How does a protein grip a surface where greasy side chains lie among charged ones and exposed backbone? Covering the grease pays, but any polar group stripped of water needs a new partner. That is the problem posed by our target, a T9SS type A sorting domain-containing protein from an Ignavibacteria bacterium.

The target sequence: MIGTPDNFSLTQNYPNPFNPSTKISYSIPSEGKVSLSIFDMTGKEVKSLVNSVQTAGYYSVSFDGSSLASGVYYYRVTVTGQNNFVATRKMLLVK

The starting binder, a nanobody: QVQLVESGGGLVQAGGSLRLSCAASGFTISNADGYWYRQAPGKEREWVAAIDDDGGITRYADSVKGRFTISRDNAKNTVYLQMNSLKPEDTAVYYCNVIKIDSGGDVSFYWGQGTQVTVSA

Predicted complex (target, then binder):
Amino acid sequence: MIGTPDNFSLTQNYPNPFNPSTKISYSIPSEGKVSLSIFDMTGKEVKSLVNSVQTAGYYSVSFDGSSLASGVYYYRVTVTGQNNFVATRKMLLVK
Amino acid sequence: QVQLVESGGGLVQAGGSLRLSCAASGFTISNADGYWYRQAPGKEREWVAAIDDDGGITRYADSVKGRFTISRDNAKNTVYLQMNSLKPEDTAVYYCNVIKIDSGGDVSFYWGQGTQVTVSA
Repeated sequence: MIGTPDNFSLTQNYPNPFNPSTKISYSIPSEGKVSLSIFDMTGKEVKSLVNSVQTAGYYSVSFDGSSLASGVYYYRVTVTGQNNFVATRKMLLVK
Repeated sequence: QVQLVESGGGLVQAGGSLRLSCAASGFTISNADGYWYRQAPGKEREWVAAIDDDGGITRYADSVKGRFTISRDNAKNTVYLQMNSLKPEDTAVYYCNVIKIDSGGDVSFYWGQGTQVTVSA
């Protein structure tokens, strides 16, 4: 059984490149306010996937890029709580 | 300060070849993915090719597969786009792009000034 995570993490989306859907996984070792958002190459937020308080655990969220142009996007997770975490990764949409 | 400078564009006949270069200064590109985009007159900028930080993975838009090859030389701090079998529809300004993500998760986008590629029939 997977227990409570020891560390924060943000993993590379899978599949990557993706067409048109992918999954983004992260982990939080303690309760916090989680924001997970997708941004385009101009820095504009194109989607908010998570914006809520979450308990310690492992999470996986689907993202559908069917309405977007092929190219590079990035996703950022921010966790605010007893301990804070920020991580950002790039993903490539190839339709 | 990060700068990207594209070069190698020009006028070429259909069926010809060009090699574009994107030289980076102000940071070392060995930990960054490289990207090429292009923009034809009256059109939005579109993605062309991508290469990962060590060069092991490359990807291409369908319109250029088999004709274009992206590569990198990390010792020269440079990303390349070899364009073969050029067609008039490849006419565009070509831009290279690098995304820099710092340890705090802040994202900076770097674009070159672009280099014009014109393919005549």

Every structure and every effect on binding described here is computed, not measured. Numbering runs sequentially along each chain, without an antibody scheme.

The site is mostly strand, with loops contributing Pro17 and Met41. The binder starts with Asp33 and Tyr35 of CDR1 against target Lys90 and Val72, CDR3 across target Met41, Tyr74 and Thr88, and framework Trp47 over target Leu92 and Val94. All mutations are in the binder, and each mutant is made from and compared with the reference, the best design so far.

How does D52I, in CDR2, alter recognition of the target?

Result: Predicted recognition improves, and this mutant becomes the reference. Asp52 has no steady contact, whereas Ile52 packs against target Pro17, whose nonpolar ring plausibly prefers hydrocarbon to a carboxylate. Binder Ala50 and Arg59 also gain contacts with target Leu92 and Val94, respectively.

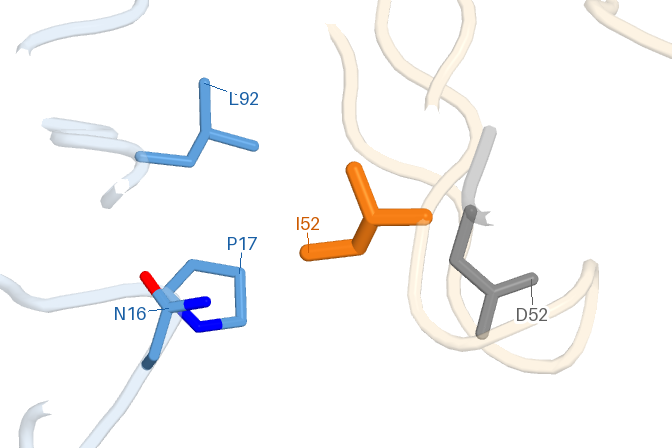
D52I near target Asn16, Pro17 and Leu92, with the old side chain gray, the new one orange and target residues blue. Dashes in these pictures mark polar contacts in a single prediction; some don't hold up in repeat predictions, and the text doesn't count them.

Rank D33F against the reference: which binds more strongly?

Result: The reference is predicted to be far stronger. Asp33 forms a salt bridge with target Lys90, which phenylalanine cannot do. The mutant has no reliable modelled pose, so the missing charge and the added bulk are both suspects.

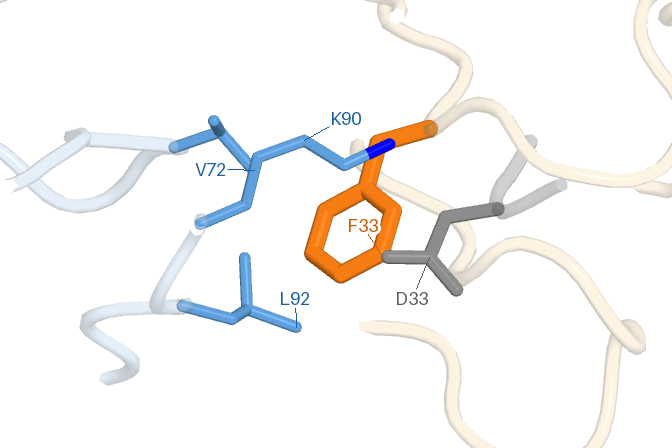
D33F with target Val72, Lys90 and Leu92.

Should we expect D54G in CDR2, together with G104S in CDR3, to boost binding?

Result: Yes, a boost is predicted, and both mutations join the reference. The contacts do not explain it: position 54 has no steady partner before or after, and position 104 only grazes target Val86 either way.

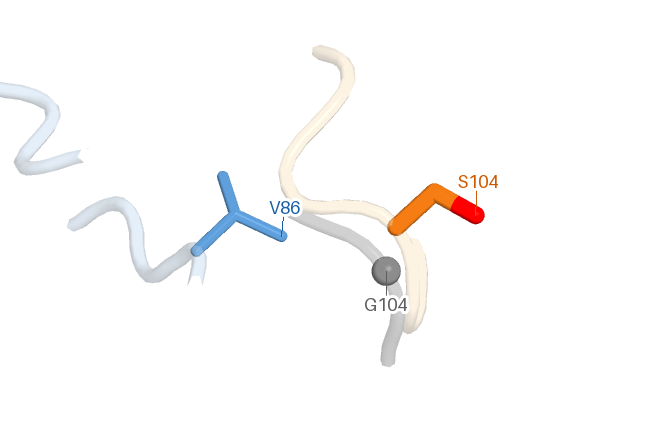
G104S beside target Val86.

Would swapping the reference for S104K improve our binder?

Result: No, the prediction is a lateral move, and Ser104 stays. Lysine brushes target Val86 just as serine does, so its charge seems to find no use.

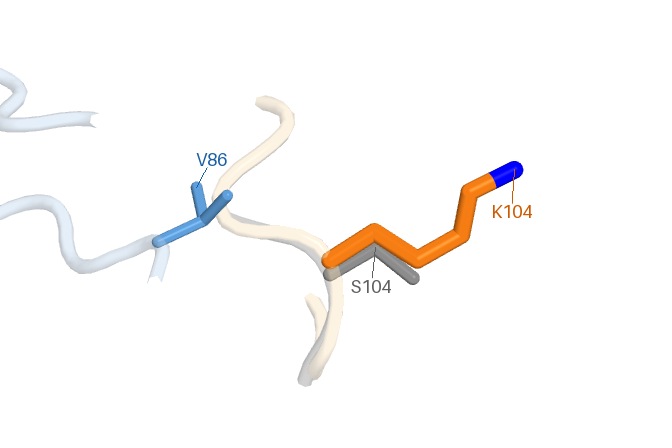
S104K beside target Val86.

With I52N, does the binder become less sticky toward the target?

Result: Yes, it is predicted to be less sticky. Polar Asn52 gives up the packing on target Pro17. Binder Ile57 loses that proline too, and Ala50 leaves target Leu92. A new contact between binder Phe109 and target Thr42 apparently cannot compensate.

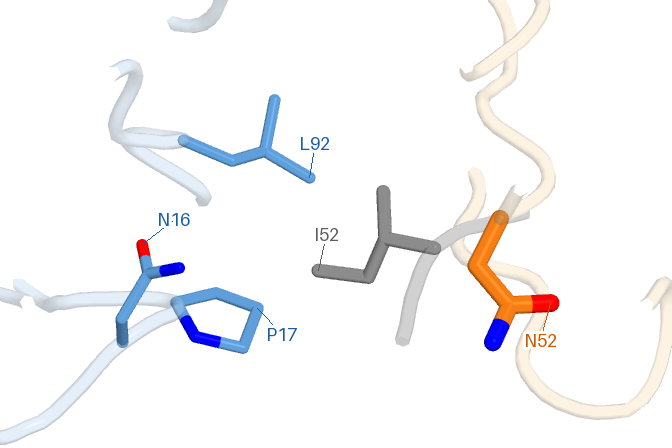
I52N near target Asn16, Pro17 and Leu92.

In which direction do I57F in CDR2 and I99L in CDR3 together push binding?

Result: Downward, in the prediction. Phe57 fails to keep isoleucine's contact with target Pro17, while Leu99 trades target Val72 and Lys90 for Tyr74. Both remain hydrophobic, so shape probably matters, but we cannot apportion the blame.

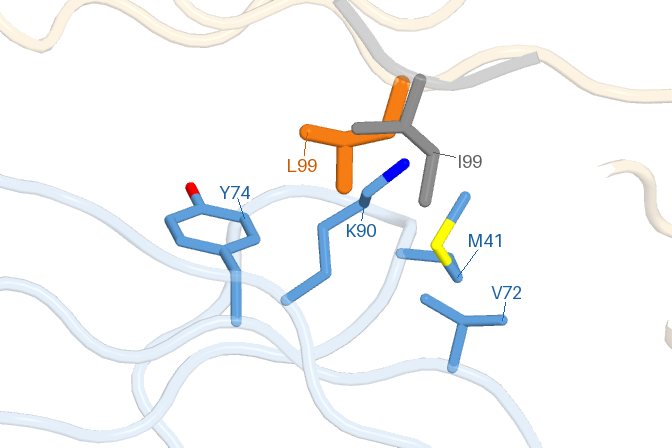
I99L among target Met41, Val72, Tyr74 and Lys90.

How does N97M, at the base of CDR3, alter recognition?

Result: Modelled recognition improves, and Met97 enters the reference. Asn97 has no steady partner; methionine just reaches target Val72, and binder Asp33 gains packing against target Lys90. A flexible nonpolar chain may suit the valine's surroundings, though so light a touch is only a partial explanation.

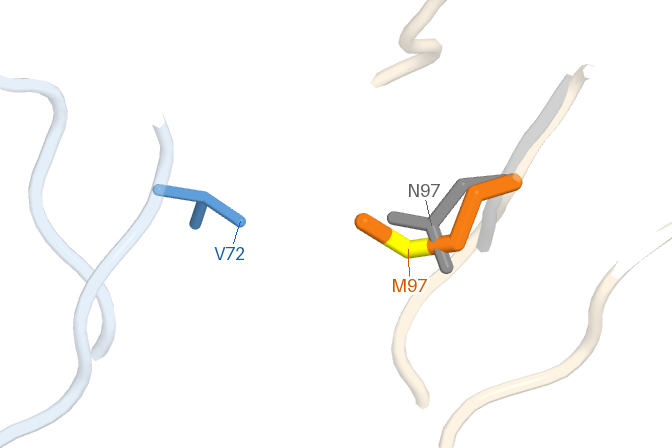
N97M beside target Val72.

Which binds more strongly, I52T or the reference?

Result: The reference, by prediction. Threonine is branched like isoleucine but shorter and more polar, and both it and binder Ile57 lose hold of target Pro17. Branching alone seems insufficient.

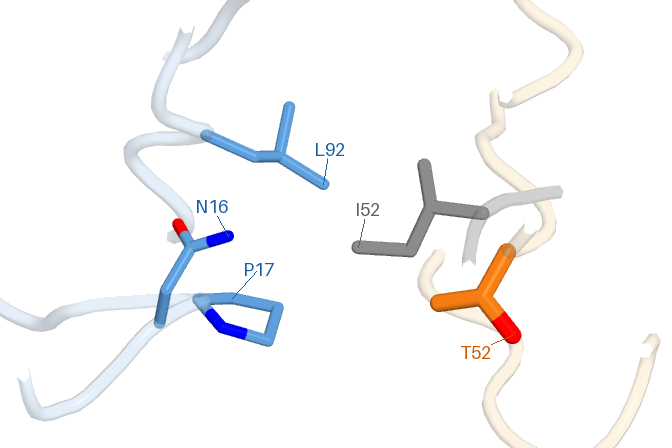
I52T near target Asn16, Pro17 and Leu92.

Should we expect a boost from G105L with F109Y, both in CDR3?

Result: No, expect a steep decline. Gly105 makes backbone hydrogen bonds to target Arg76 and Thr88; leucine keeps only the first and packs on target Val86. Tyr109 retains phenylalanine's packing on target Met41 and Tyr74, adds Thr42, and hydrogen-bonds to the backbone of Asp40 and Met41. New contacts evidently guarantee nothing, and neither mutation can be singled out.

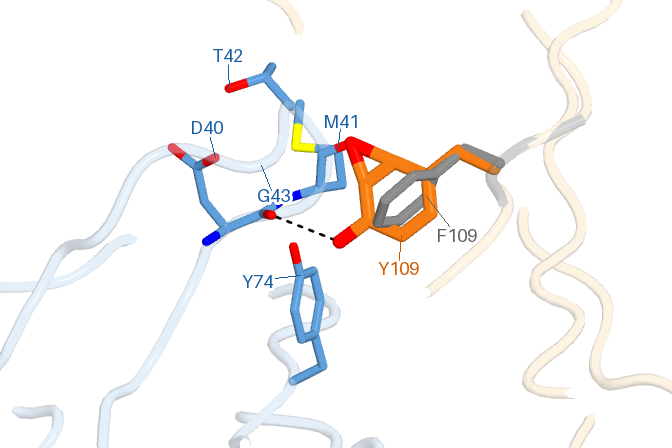
F109Y among target Asp40, Met41, Thr42 and Tyr74.

Would adopting F109T improve on the reference?

Result: No, predicted binding is about level, and Phe109 stays. The ring's packing on target Met41 and Tyr74 gives way to a hydrogen bond from threonine to the Met41 backbone, perhaps an even trade.

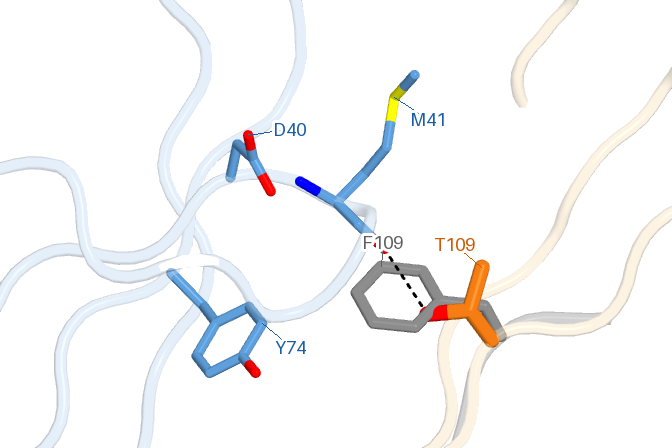
F109T with target Asp40, Met41 and Tyr74.

Does combining I52S with F109T make the binder less sticky?

Result: Yes, much less sticky in the model. Neither new residue holds a steady contact, so their packing on target Pro17, Met41 and Tyr74 disappears. Binder Ala50, Ile57 and Arg59 also lose target Leu92, Pro17 and Val94, respectively. Since F109T alone is tolerated, suspicion falls on Ser52 or on the combination.

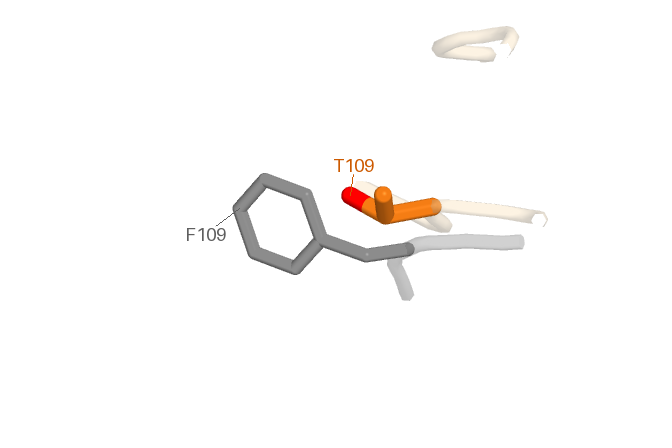
F109T, with the old binder laid onto the new pose and no target residue close enough to draw.

Which way does F109S push binding?

Result: Nowhere; the prediction stays put, and so does the reference. Like threonine, serine replaces the aromatic packing with a hydrogen bond to the backbone of target Met41, suggesting that a small hydroxyl can stand in for the ring.

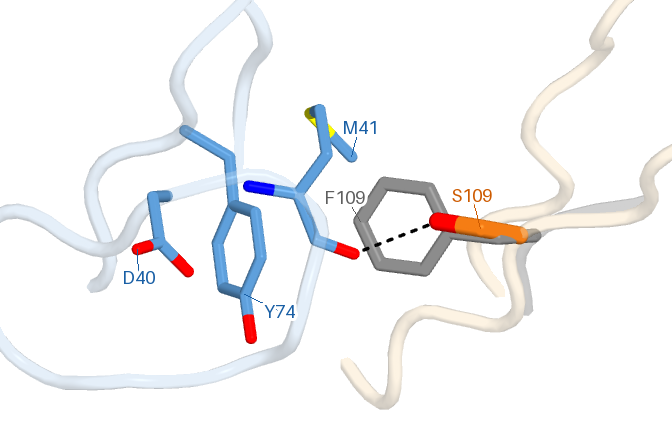
F109S with target Asp40, Met41 and Tyr74.

What does Y35I do to recognition?

Result: Predicted recognition worsens sharply. Tyr35 rests on target Val72, and with isoleucine no trustworthy pose emerges. Being hydrophobic is apparently not enough; the long, flat side chain may be needed to fill this space.

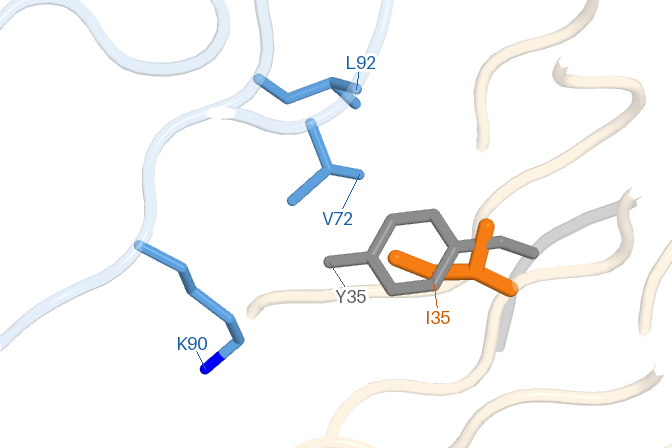
Y35I with target Val72, Lys90 and Leu92.

Rank the reversion S104G against the reference: which is stronger?

Result: Neither; they look equivalent in the model, and Ser104 is retained. Both residues merely skim target Val86. This suggests that the earlier paired gain owes more to D54G, though no contact shows why.

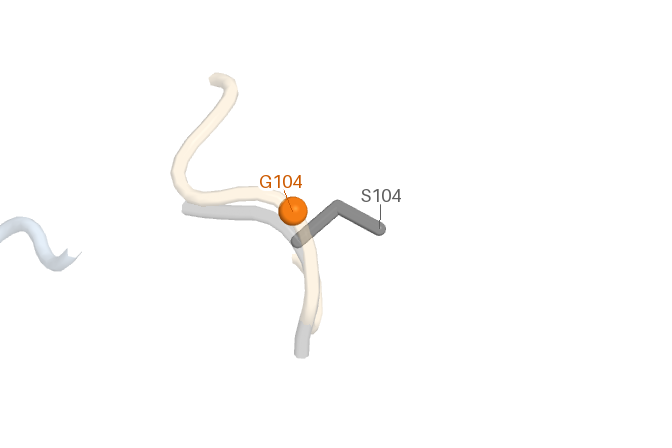
S104G, with no target residue close enough to draw.

Should we expect G105E to boost binding?

Result: No, expect little change, so Gly105 remains. Glu105 keeps the backbone bond to target Arg76, hydrogen-bonds to the Thr88 backbone and packs on Val86 and Ala87. Meanwhile binder Asp33, Ile101 and Val107 lose packing on target Lys90, Arg89 and Thr88, respectively, so gains and losses may cancel.

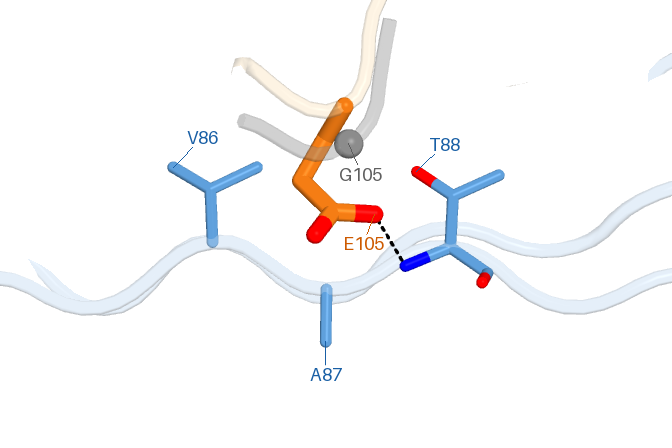
G105E with target Val86, Ala87 and Thr88.

Would switching to Y35H with I99A be an improvement?

Result: No, a large setback is predicted. His35 still packs on target Val72, but Ala99 loses isoleucine's packing on Val72 and Lys90, making only a backbone hydrogen bond to the lysine. Binder Asp33 also loses packing on Lys90, and Ala50 and Arg59 leave target Leu92. Two smaller side chains may hollow out the interface, though their separate effects are unknown.

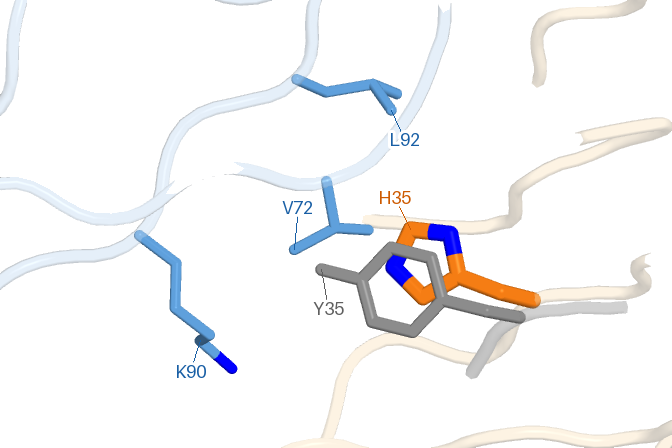
Y35H with target Val72, Lys90 and Leu92.

Is the binder less sticky with A50G, in CDR2?

Result: No, it is predicted to be about equally sticky, and Ala50 is kept. Removing the methyl group ends its contact with target Leu92, and binder Arg59 lets go as well. Binder Ile52 now reaches that leucine, perhaps making up the difference.

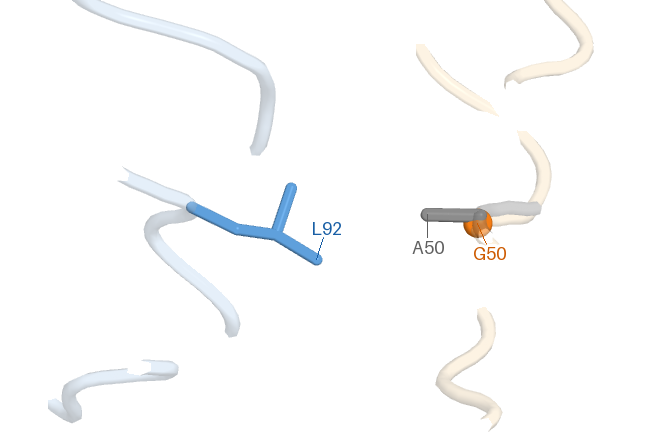
A50G beside target Leu92.

In which direction does D33N push binding?

Result: Far downward, by prediction, with no dependable pose. Asp33 both packs against target Lys90 and pairs with its charge. Asparagine is nearly the same size but neutral, so together with D33F this points to the negative charge as the key feature.

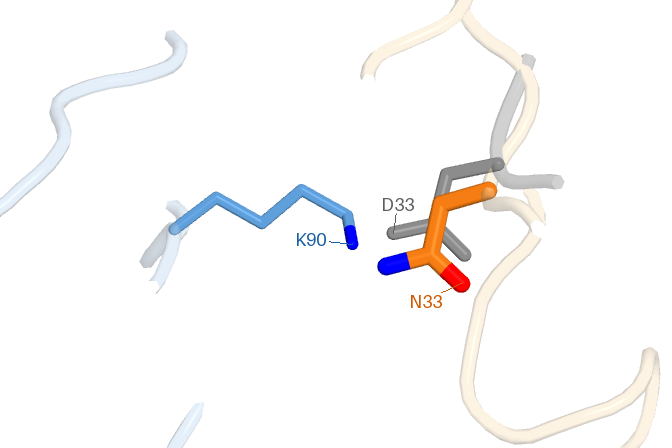
D33N beside target Lys90.

How does V107M, in CDR3, alter recognition?

Result: Computed recognition is far worse. Val107 nestles against target Tyr74 and Thr88, whereas the methionine mutant cannot be placed with confidence. The space may suit a compact branch better than a long chain, but without a pose that remains an inference.

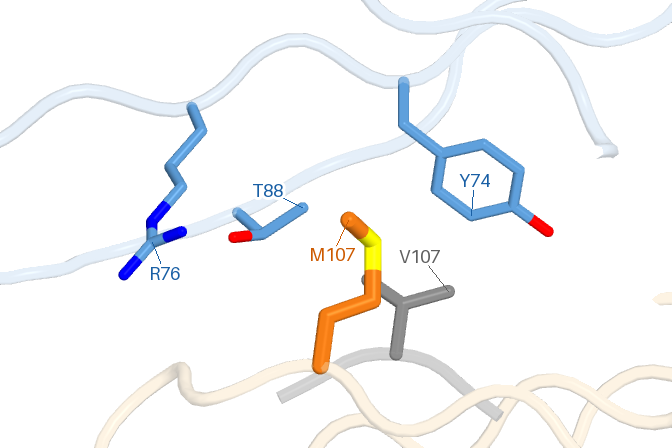
V107M with target Tyr74, Arg76 and Thr88.

The best design overall carries D52I, D54G, N97M and G104S. It has a confidently modelled interface and is predicted to bind far better than the start.

Its sequence: QVQLVESGGGLVQAGGSLRLSCAASGFTISNADGYWYRQAPGKEREWVAAIIDGGGITRYADSVKGRFTISRDNAKNTVYLQMNSLKPEDTAVYYCMVIKIDSSGDVSFYWGQGTQVTVSA

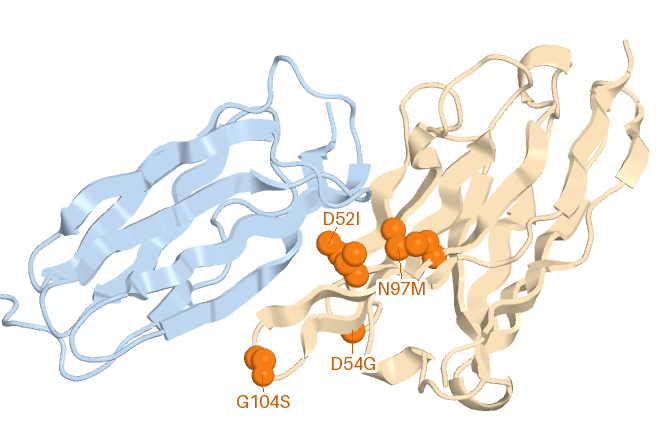
The final complex, with the target pale blue, the binder pale orange and side chains that differ from the start as orange spheres.

So what does this target want? The predictions favor a carboxylate at binder position 33 facing target Lys90, tyrosine at 35 over target Val72, and compact valine at 107 against target Tyr74 and Thr88. They favor hydrophobic cover for target Pro17 from Ile52 and Ile57, and methionine at 97 near target Val72. Binder Ile99 and Gly54 are worth keeping, although both are changed only in pairs. The framework contributes too, untested by mutation: Trp47 covers target Leu92 and Val94, Tyr37 bonds to the Val72 backbone, and Trp111 lies on Met41.

Binder positions 50, 104, 105 and 109 tolerate some substitutions without predicted gain. The predictions warn against neutralising Asp33, putting small polar residues at 52, replacing Tyr35 with isoleucine or lengthening Val107. They also disfavor the pairs I57F with I99L, G105L with F109Y, and Y35H with I99A.